The starting design was a 114-residue nanobody modelled against a MmcQ/YjbR family DNA-binding protein from Bacteroidota. Nothing was measured at the bench, so every structure and outcome here is a computational prediction.

Target sequence: MEEQYFNEIRKRFCSNATEIEEGKMMSFEAIKYKRKVFAFFTGNKKMVFKLGKEFNPDTQDFDINVFNPYVKRAPFNGWFEVPYSAKEYWPTLTEKSLSLLKSEM

Starting nanobody: QVQLQESGGGLVQAGGSLRLSCAASGSSIDEMLMGWYRQAPGKQREFVAISLSPGPRYAGSVKGRFTISRDNAKNTVYLQMNSLEPEDTAVYYCNVLYEQLEYWGQGTQVTVSA

Backbone model:
Amino acid sequence: MEEQYFNEIRKRFCSNATEIEEGKMMSFEAIKYKRKVFAFFTGNKKMVFKLGKEFNPDTQDFDINVFNPYVKRAPFNGWFEVPYSAKEYWPTLTEKSLSLLKSEM
Amino acid sequence: QVQLQESGGGLVQAGGSLRLSCAASGSSIDEMLMGWYRQAPGKQREFVAISLSPGPRYAGSVKGRFTISRDNAKNTVYLQMNSLEPEDTAVYYCNVLYEQLEYWGQGTQVTVSA
């Protein structure tokens, strides 16, 4: 269910532009634009997005948290994780992450 | 620019142990998502381990035998491999995501003899 919905989002984005590619990042299924990963699906039923270091998850009205892949270290700068319980936000956040990446290129 | 240097491979008899190292340069490993892959002859590259919160994640075939760890002072990630089996024979690669790009090391050969 969770991975299937991620795959639907990824397929939709890839269908709209040739520069958007499916791929893997480590063991995670990922979405890339011109070889850069901007979103991926974790095995713990969450999507992870690059939204930038100025994005504030605390101002959002849904469950979104900094992505912190290391217990005793600073959060992964500018990356955020969103559980499947907030899946209605996954497509919008995918677009936001893609737009950010395009603006930085 | 990130550079990765693997080391620690070699020949070992079944039941033995090795520790692989992946030394990173160009940025702190705190800003990298790091893991290990391997590729046996005639097979596709496969996932081995990733350093991740709340804890590391392992391929089922290595769980309980391999341990990923890190040393921030040396900017290095390790793969401790215990109870090695001939089926663990492969080239082992360090893999990193940093600034949205993937980086791969050159690989280090591990050969486990019966």

Numbering is sequential along each chain, not by an antibody scheme. The nanobody gathered around the target's Met25 and Met26, using Leu33 in CDR1, Ile50 in CDR2, Leu97 in CDR3 and framework Tyr37. CDR2 also lay against the target loop carrying Pro69 and Tyr70, while Gln100 in CDR3 paired its backbone with the target's strand residue Val37.

## Trial 1: S53D, L97F

Against the starting design, the S53D/L97F variant won on predicted affinity, and both mutations were kept. In CDR3, Leu97 had touched the target's Met25 and Val37. Phe97 added Met26, Phe76 and Trp79, suggesting that the larger ring filled this hydrophobic patch better. In CDR2, Asp53 kept serine's backbone hydrogen bond to target Pro69 and shifted its packing toward Val71. Either mutation could have supplied the gain.

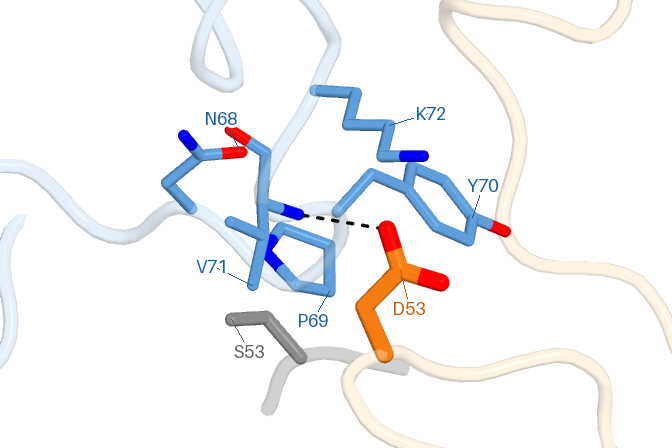
S53D beside target Pro69, Tyr70 and Val71, with the old side chain in gray, the new one in orange and target residues in blue. Here and below, any dashes link polar atoms that lie close in one sampled model; some don't hold up in repeat predictions, and the text doesn't count them.

## Trial 2: E31S, L52Y

The E31S/L52Y change hurt predicted binding and was dropped. Glu31 in CDR1 had only grazed target Phe76, and serine made no lasting contact. Leu52 in CDR2 had brushed target Pro69 and Tyr70, whereas tyrosine rested on Phe28 and Pro69. These contacts offered no clear reason for the loss.

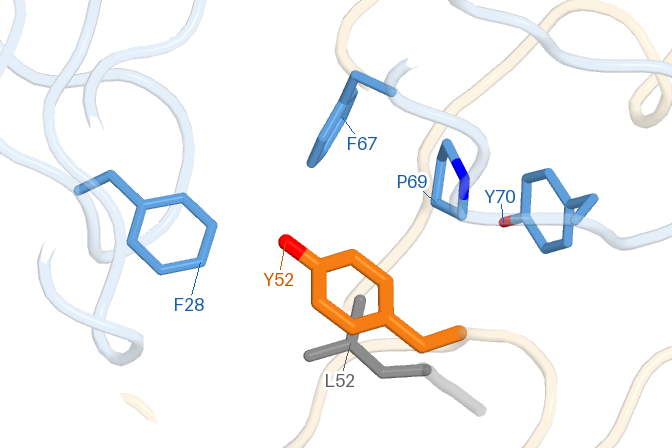
L52Y near target Phe28, Pro69 and Tyr70.

## Trial 3: I50V, L52Y

With I50V and L52Y, modelled binding deteriorated versus the best design so far, so neither was kept. Val50, like isoleucine, touched target Met26, and Tyr52 reached target Phe28, Phe67 and Pro69. However, the binder's Leu33, Asp53 and Arg70 each lost a contact with the target's Pro69–Val71 stretch, which may have outweighed the new aromatic packing.

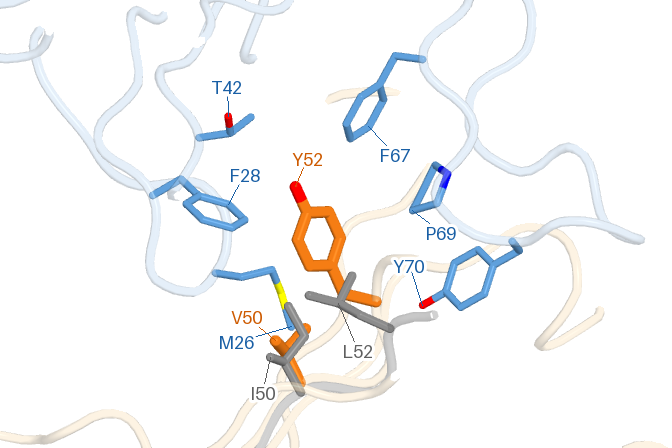
I50V and L52Y with target Met26, Phe28, Phe67 and Pro69.

## Trial 4: L33N, M34F, D53V

For L33N, M34F and D53V, the prediction was sharply reduced binding, and the set was discarded. Leu33 had sat among target Met25, Pro69, Tyr70 and Phe76, Met34 had been peripheral, and Asp53 had lain along target Pro69–Val71. The variant could not be placed reliably, leaving no new contacts to read. Polar asparagine in leucine's greasy site was one plausible cause.

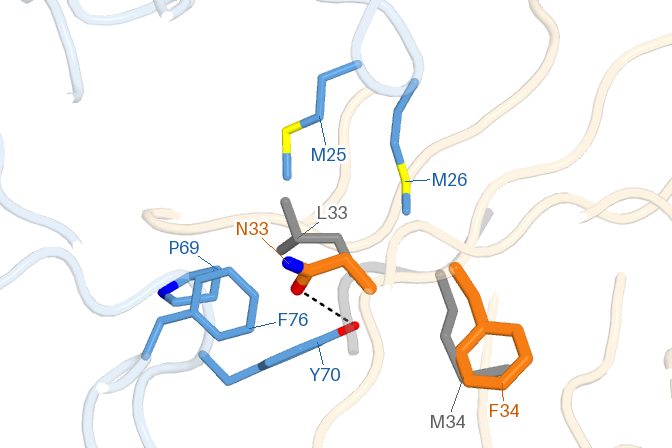
L33N and M34F with target Met25, Met26, Pro69, Tyr70 and Phe76.

## Trial 5: E31S, I50V, E99R

The set E31S, I50V and E99R underperformed the best design so far in the model and was dropped. Ser31 grazed target Pro75 instead of Phe76, Val50 stayed on target Met26, and CDR3 position 99 made no stable contact with either charge. The cost may have been indirect, since the binder's Leu33, Phe97 and Gln100 each lost some packing.

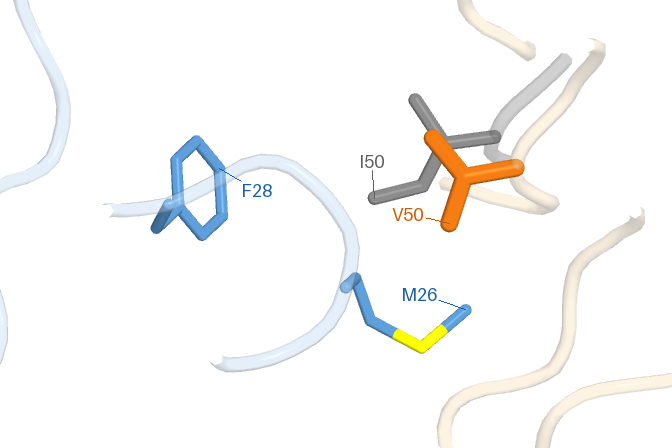
I50V next to target Met26 and Phe28.

## Trial 6: S28I, I50V, Y98V

Per the model, S28I, I50V and Y98V probably enhanced recognition of the target, and all three were carried forward. Positions 28 (CDR1) and 98 (CDR3) had no lasting contact before or after, and Val50 retained target Met26. The binder's Glu31 now settled against target Phe76 and Asn77, hydrogen bonding to the latter's backbone, while its Asp30 lost a salt bridge to target Arg73. A repositioned CDR1 might explain the gain, but no single mutation could be credited.

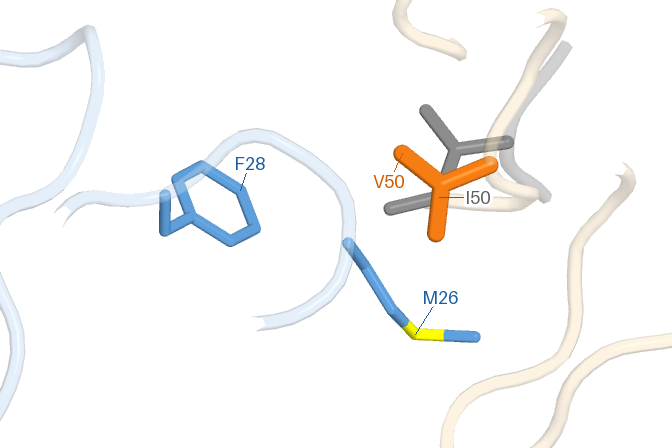
I50V with target Met26 and Phe28.

## Trial 7: L52Y, G55N

The L52Y/G55N variant beat the best design so far on predicted affinity and replaced it. Leu52 had by now touched only target Phe28, and tyrosine added Phe67 and Pro69, ring-shaped partners that suit an aromatic side chain. CDR2 position 55 made no stable contact as either residue. Since L52Y had appeared in two losing variants, any benefit seemed to depend on the surrounding sequence.

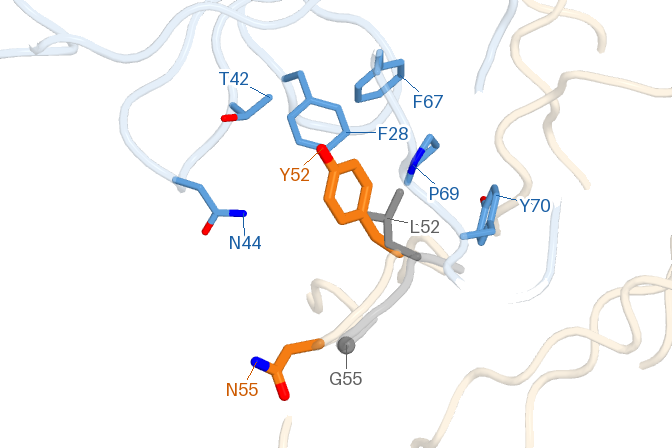
L52Y and G55N with target Phe28, Phe67 and Pro69.

## Trial 8: L33E, L101I

The L33E/L101I change badly hurt predicted binding and was rejected. Leu33 had packed against target Met25, Met26, Pro69, Tyr70 and Phe76. Glutamate hydrogen bonded to Tyr70 but lost Met25 and Pro69, and the binder's Met34 and Ser51 lost their backbone bonds to Tyr70. In CDR3, Ile101 kept leucine's contact with target Lys36, so a charge in the hydrophobic cluster was the likelier problem.

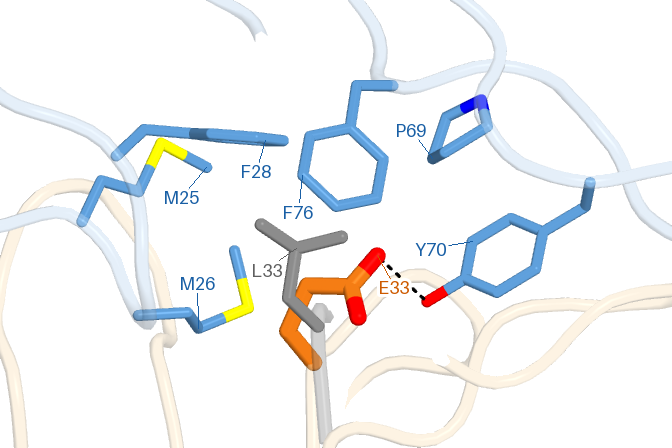
L33E among target Met25, Met26, Pro69, Tyr70 and Phe76.

## Trial 9: D53S, Q100N

With D53S and Q100N, computed binding fell below the best design so far, which stayed in place. Ser53 reproduced aspartate's contacts. Asn100 kept glutamine's hydrogen bonds to target Val37 and Lys50 but stopped packing against Val37, Lys50 and Trp79. Being one methylene shorter, it probably covered too little of that surface.

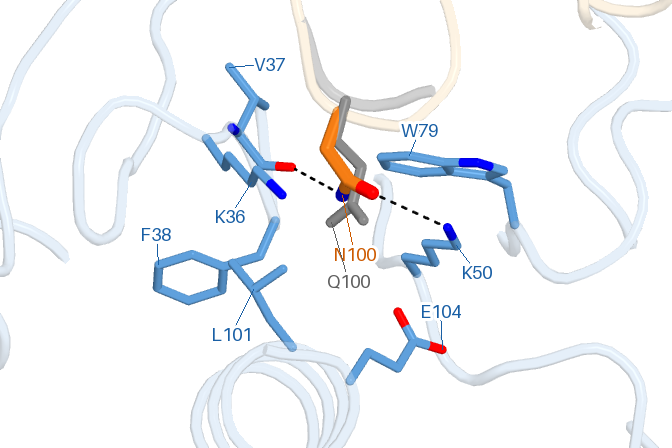
Q100N with target Lys36, Val37, Lys50 and Trp79.

## Trial 10: L33N, L101K

L33N with L101K was predicted to reduce binding greatly and was discarded. As with the earlier Asn33 variant, no trustworthy pose emerged. Asparagine presumably could not replace Leu33's hydrophobic packing, although swapping the binder's Leu101 for lysine beside target Lys36 could also have added repulsion.

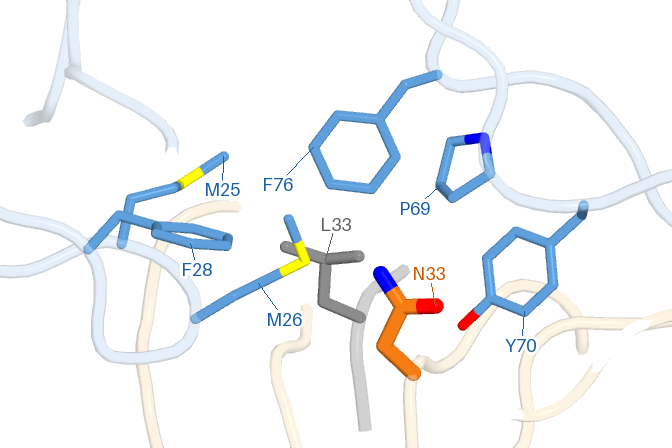
L33N with target Met25, Met26, Pro69, Tyr70 and Phe76.

## Trial 11: G35N, S51L, D53T

The set G35N, S51L and D53T fell far short of the best design so far in the prediction and was dropped. Leu51 in CDR2 traded serine's backbone bond to target Tyr70 for packing, and Thr53 still bonded to target Pro69 and Val71. Asn35 in CDR1 pressed on target Met26, which glycine had only skimmed, while framework Tyr37 and Phe47 lost their packing on it. The added side chain may have crowded that methionine.

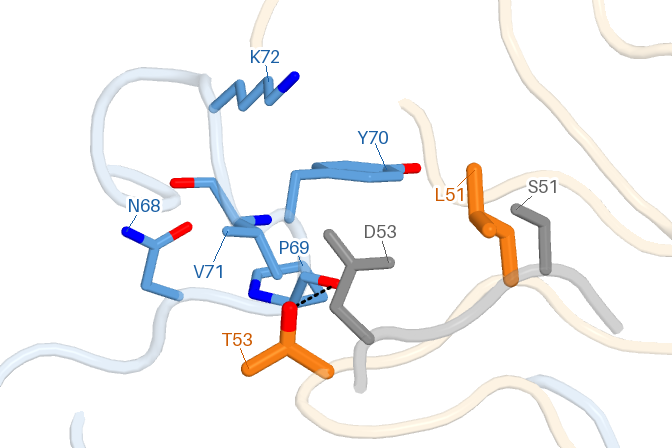
S51L and D53T along target Pro69, Tyr70 and Val71.

## Trial 12: L33V, E102L

According to the model, L33V and E102L probably impaired recognition, so neither was kept. Val33 stayed hydrophobic but lost target Met25 and Pro69 while picking up Pro75, suggesting it was too short to span the site. Leu102 in CDR3 gave up glutamate's packing on target Met25, and the binder's Glu31 lost target Phe76 and Asn77.

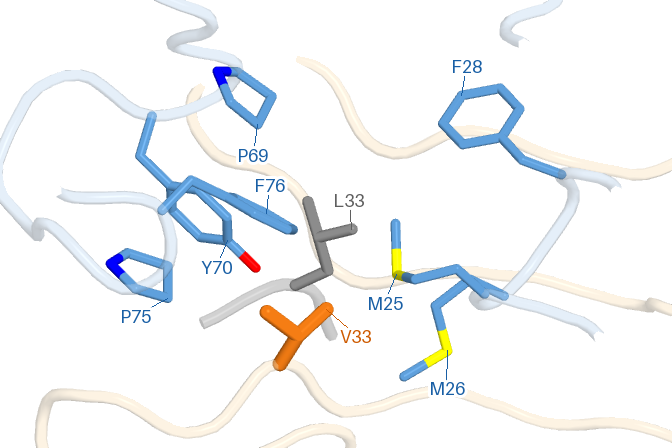
L33V with target Met25, Met26, Pro69, Tyr70, Pro75 and Phe76.

## Trial 13: D30S, R57D

The D30S/R57D variant lost heavily on predicted affinity and was set aside. Ser30 in CDR1 preserved the backbone bond to target Arg73. In CDR2, Asp57 still hydrogen bonded to target Ser27 but lacked arginine's packing on Phe28, and the binder's Tyr52 lost target Phe67. Arginine's long side chain, which can lie across a ring, may have supported this aromatic cluster.

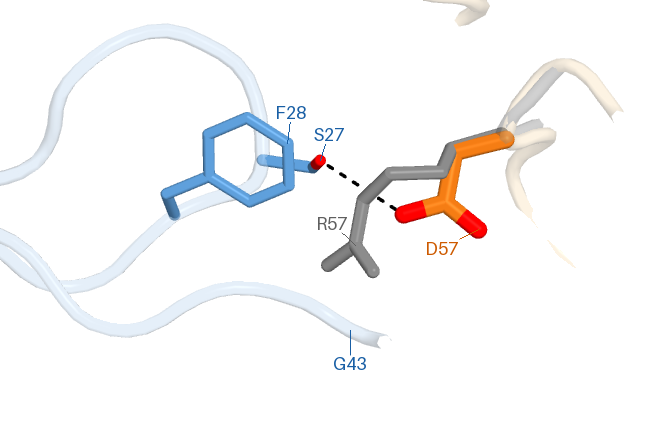
R57D beside target Ser27 and Phe28.

## Trial 14: D30P, R57L, V96G

The D30P/R57L/V96G change strongly hurt modelled binding and was rejected. Pro30 kept the backbone bond to target Arg73, but Leu57 held neither target Ser27 nor Phe28. Gly96 in CDR3 lost valine's faint touch on target Met26, and the binder's Glu31 came away from target Phe76 and Asn77. This again pointed to Arg57, though both of its replacements came with a change at position 30.

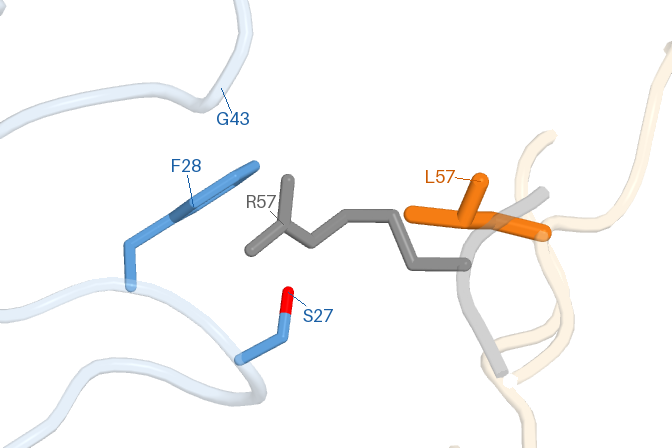
R57L near target Ser27 and Phe28.

## Trial 15: D53S, F97L

With D53S and F97L, predicted binding deteriorated sharply, and the best design so far stood. These reversed the first trial's mutations. Ser53 still lay along the target loop but lost the bond to Val71's backbone, while Leu97 lost target Met26 and Trp79. That fitted a need for the aromatic ring, without separating the two effects.

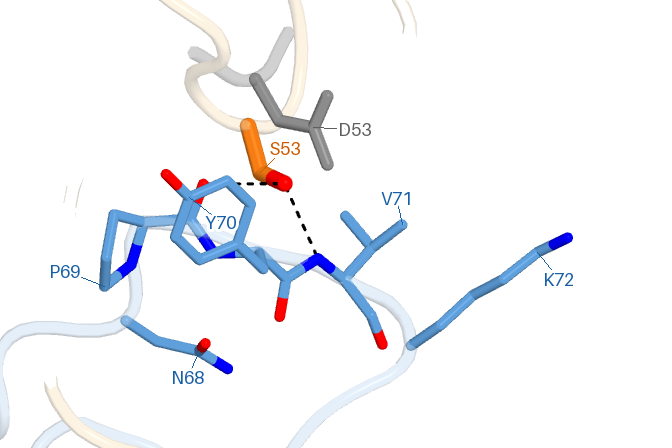
D53S with target Pro69, Tyr70 and Val71.

## Trial 16: L33I, D53E

For L33I and D53E, the model predicted weaker binding, and the pair was dropped. Ile33 kept all of leucine's partners. The longer Glu53 reached target Lys72 and formed a salt bridge with Arg73, but no longer packed on Val71. The binder's Phe47 also lost target Met26, and its Tyr52 lost target Phe67. The new charge pair apparently did not make up for the altered packing.

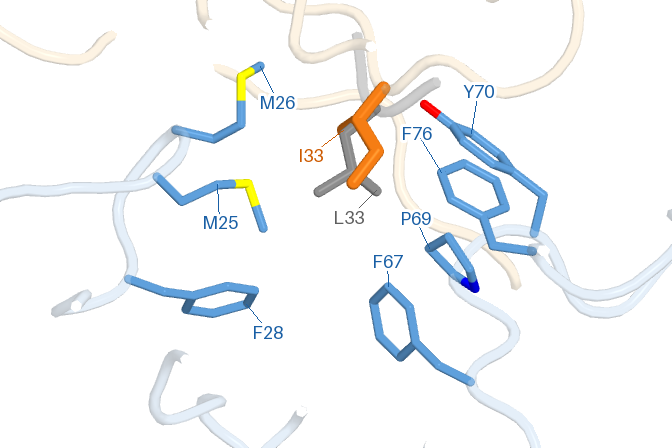
L33I among target Met25, Met26, Pro69, Tyr70 and Phe76.

## The resulting design

The overall best came from trial 7 and carried S28I, I50V, L52Y, S53D, G55N, L97F and Y98V. It was predicted to bind far better than the start, with a confidently modelled interface.

Final sequence: QVQLQESGGGLVQAGGSLRLSCAASGSIIDEMLMGWYRQAPGKQREFVAVSYDPNPRYAGSVKGRFTISRDNAKNTVYLQMNSLEPEDTAVYYCNVFVEQLEYWGQGTQVTVSA

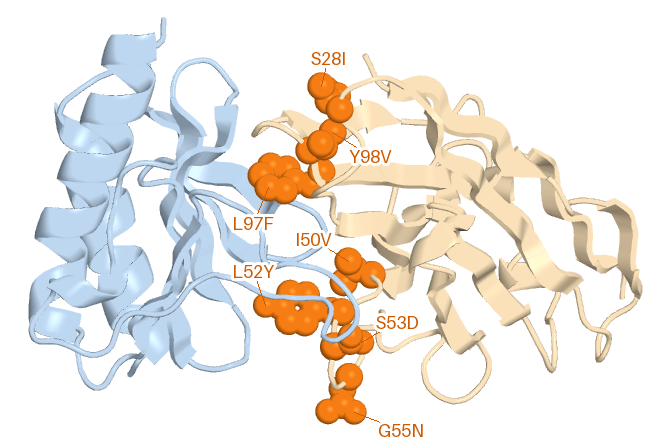
The final complex, with the target in pale blue, the binder in pale orange and side chains that differ from the start as orange spheres.

## What this target wants

The predictions favored hydrophobic cover around target Met25 and Met26, with leucine at binder position 33 and phenylalanine at 97, reaching target Trp79. Around target Phe28, they favored Arg57, which also bonded to target Ser27, and, in the right background, Tyr52. At the edges, the preferred binder had Asp53 along target Pro69–Val71, Gln100 on the Val37 strand and Glu31 against Asn77.

The model disfavored variants with polar or charged residues at binder position 33, shorter side chains at 33, 57, 97 or 100, or added bulk at 35 and 51. Every trial combined mutations, so these preferences remain inferences, but new hydrogen bonds or salt bridges did not rescue the variants that gave up central packing.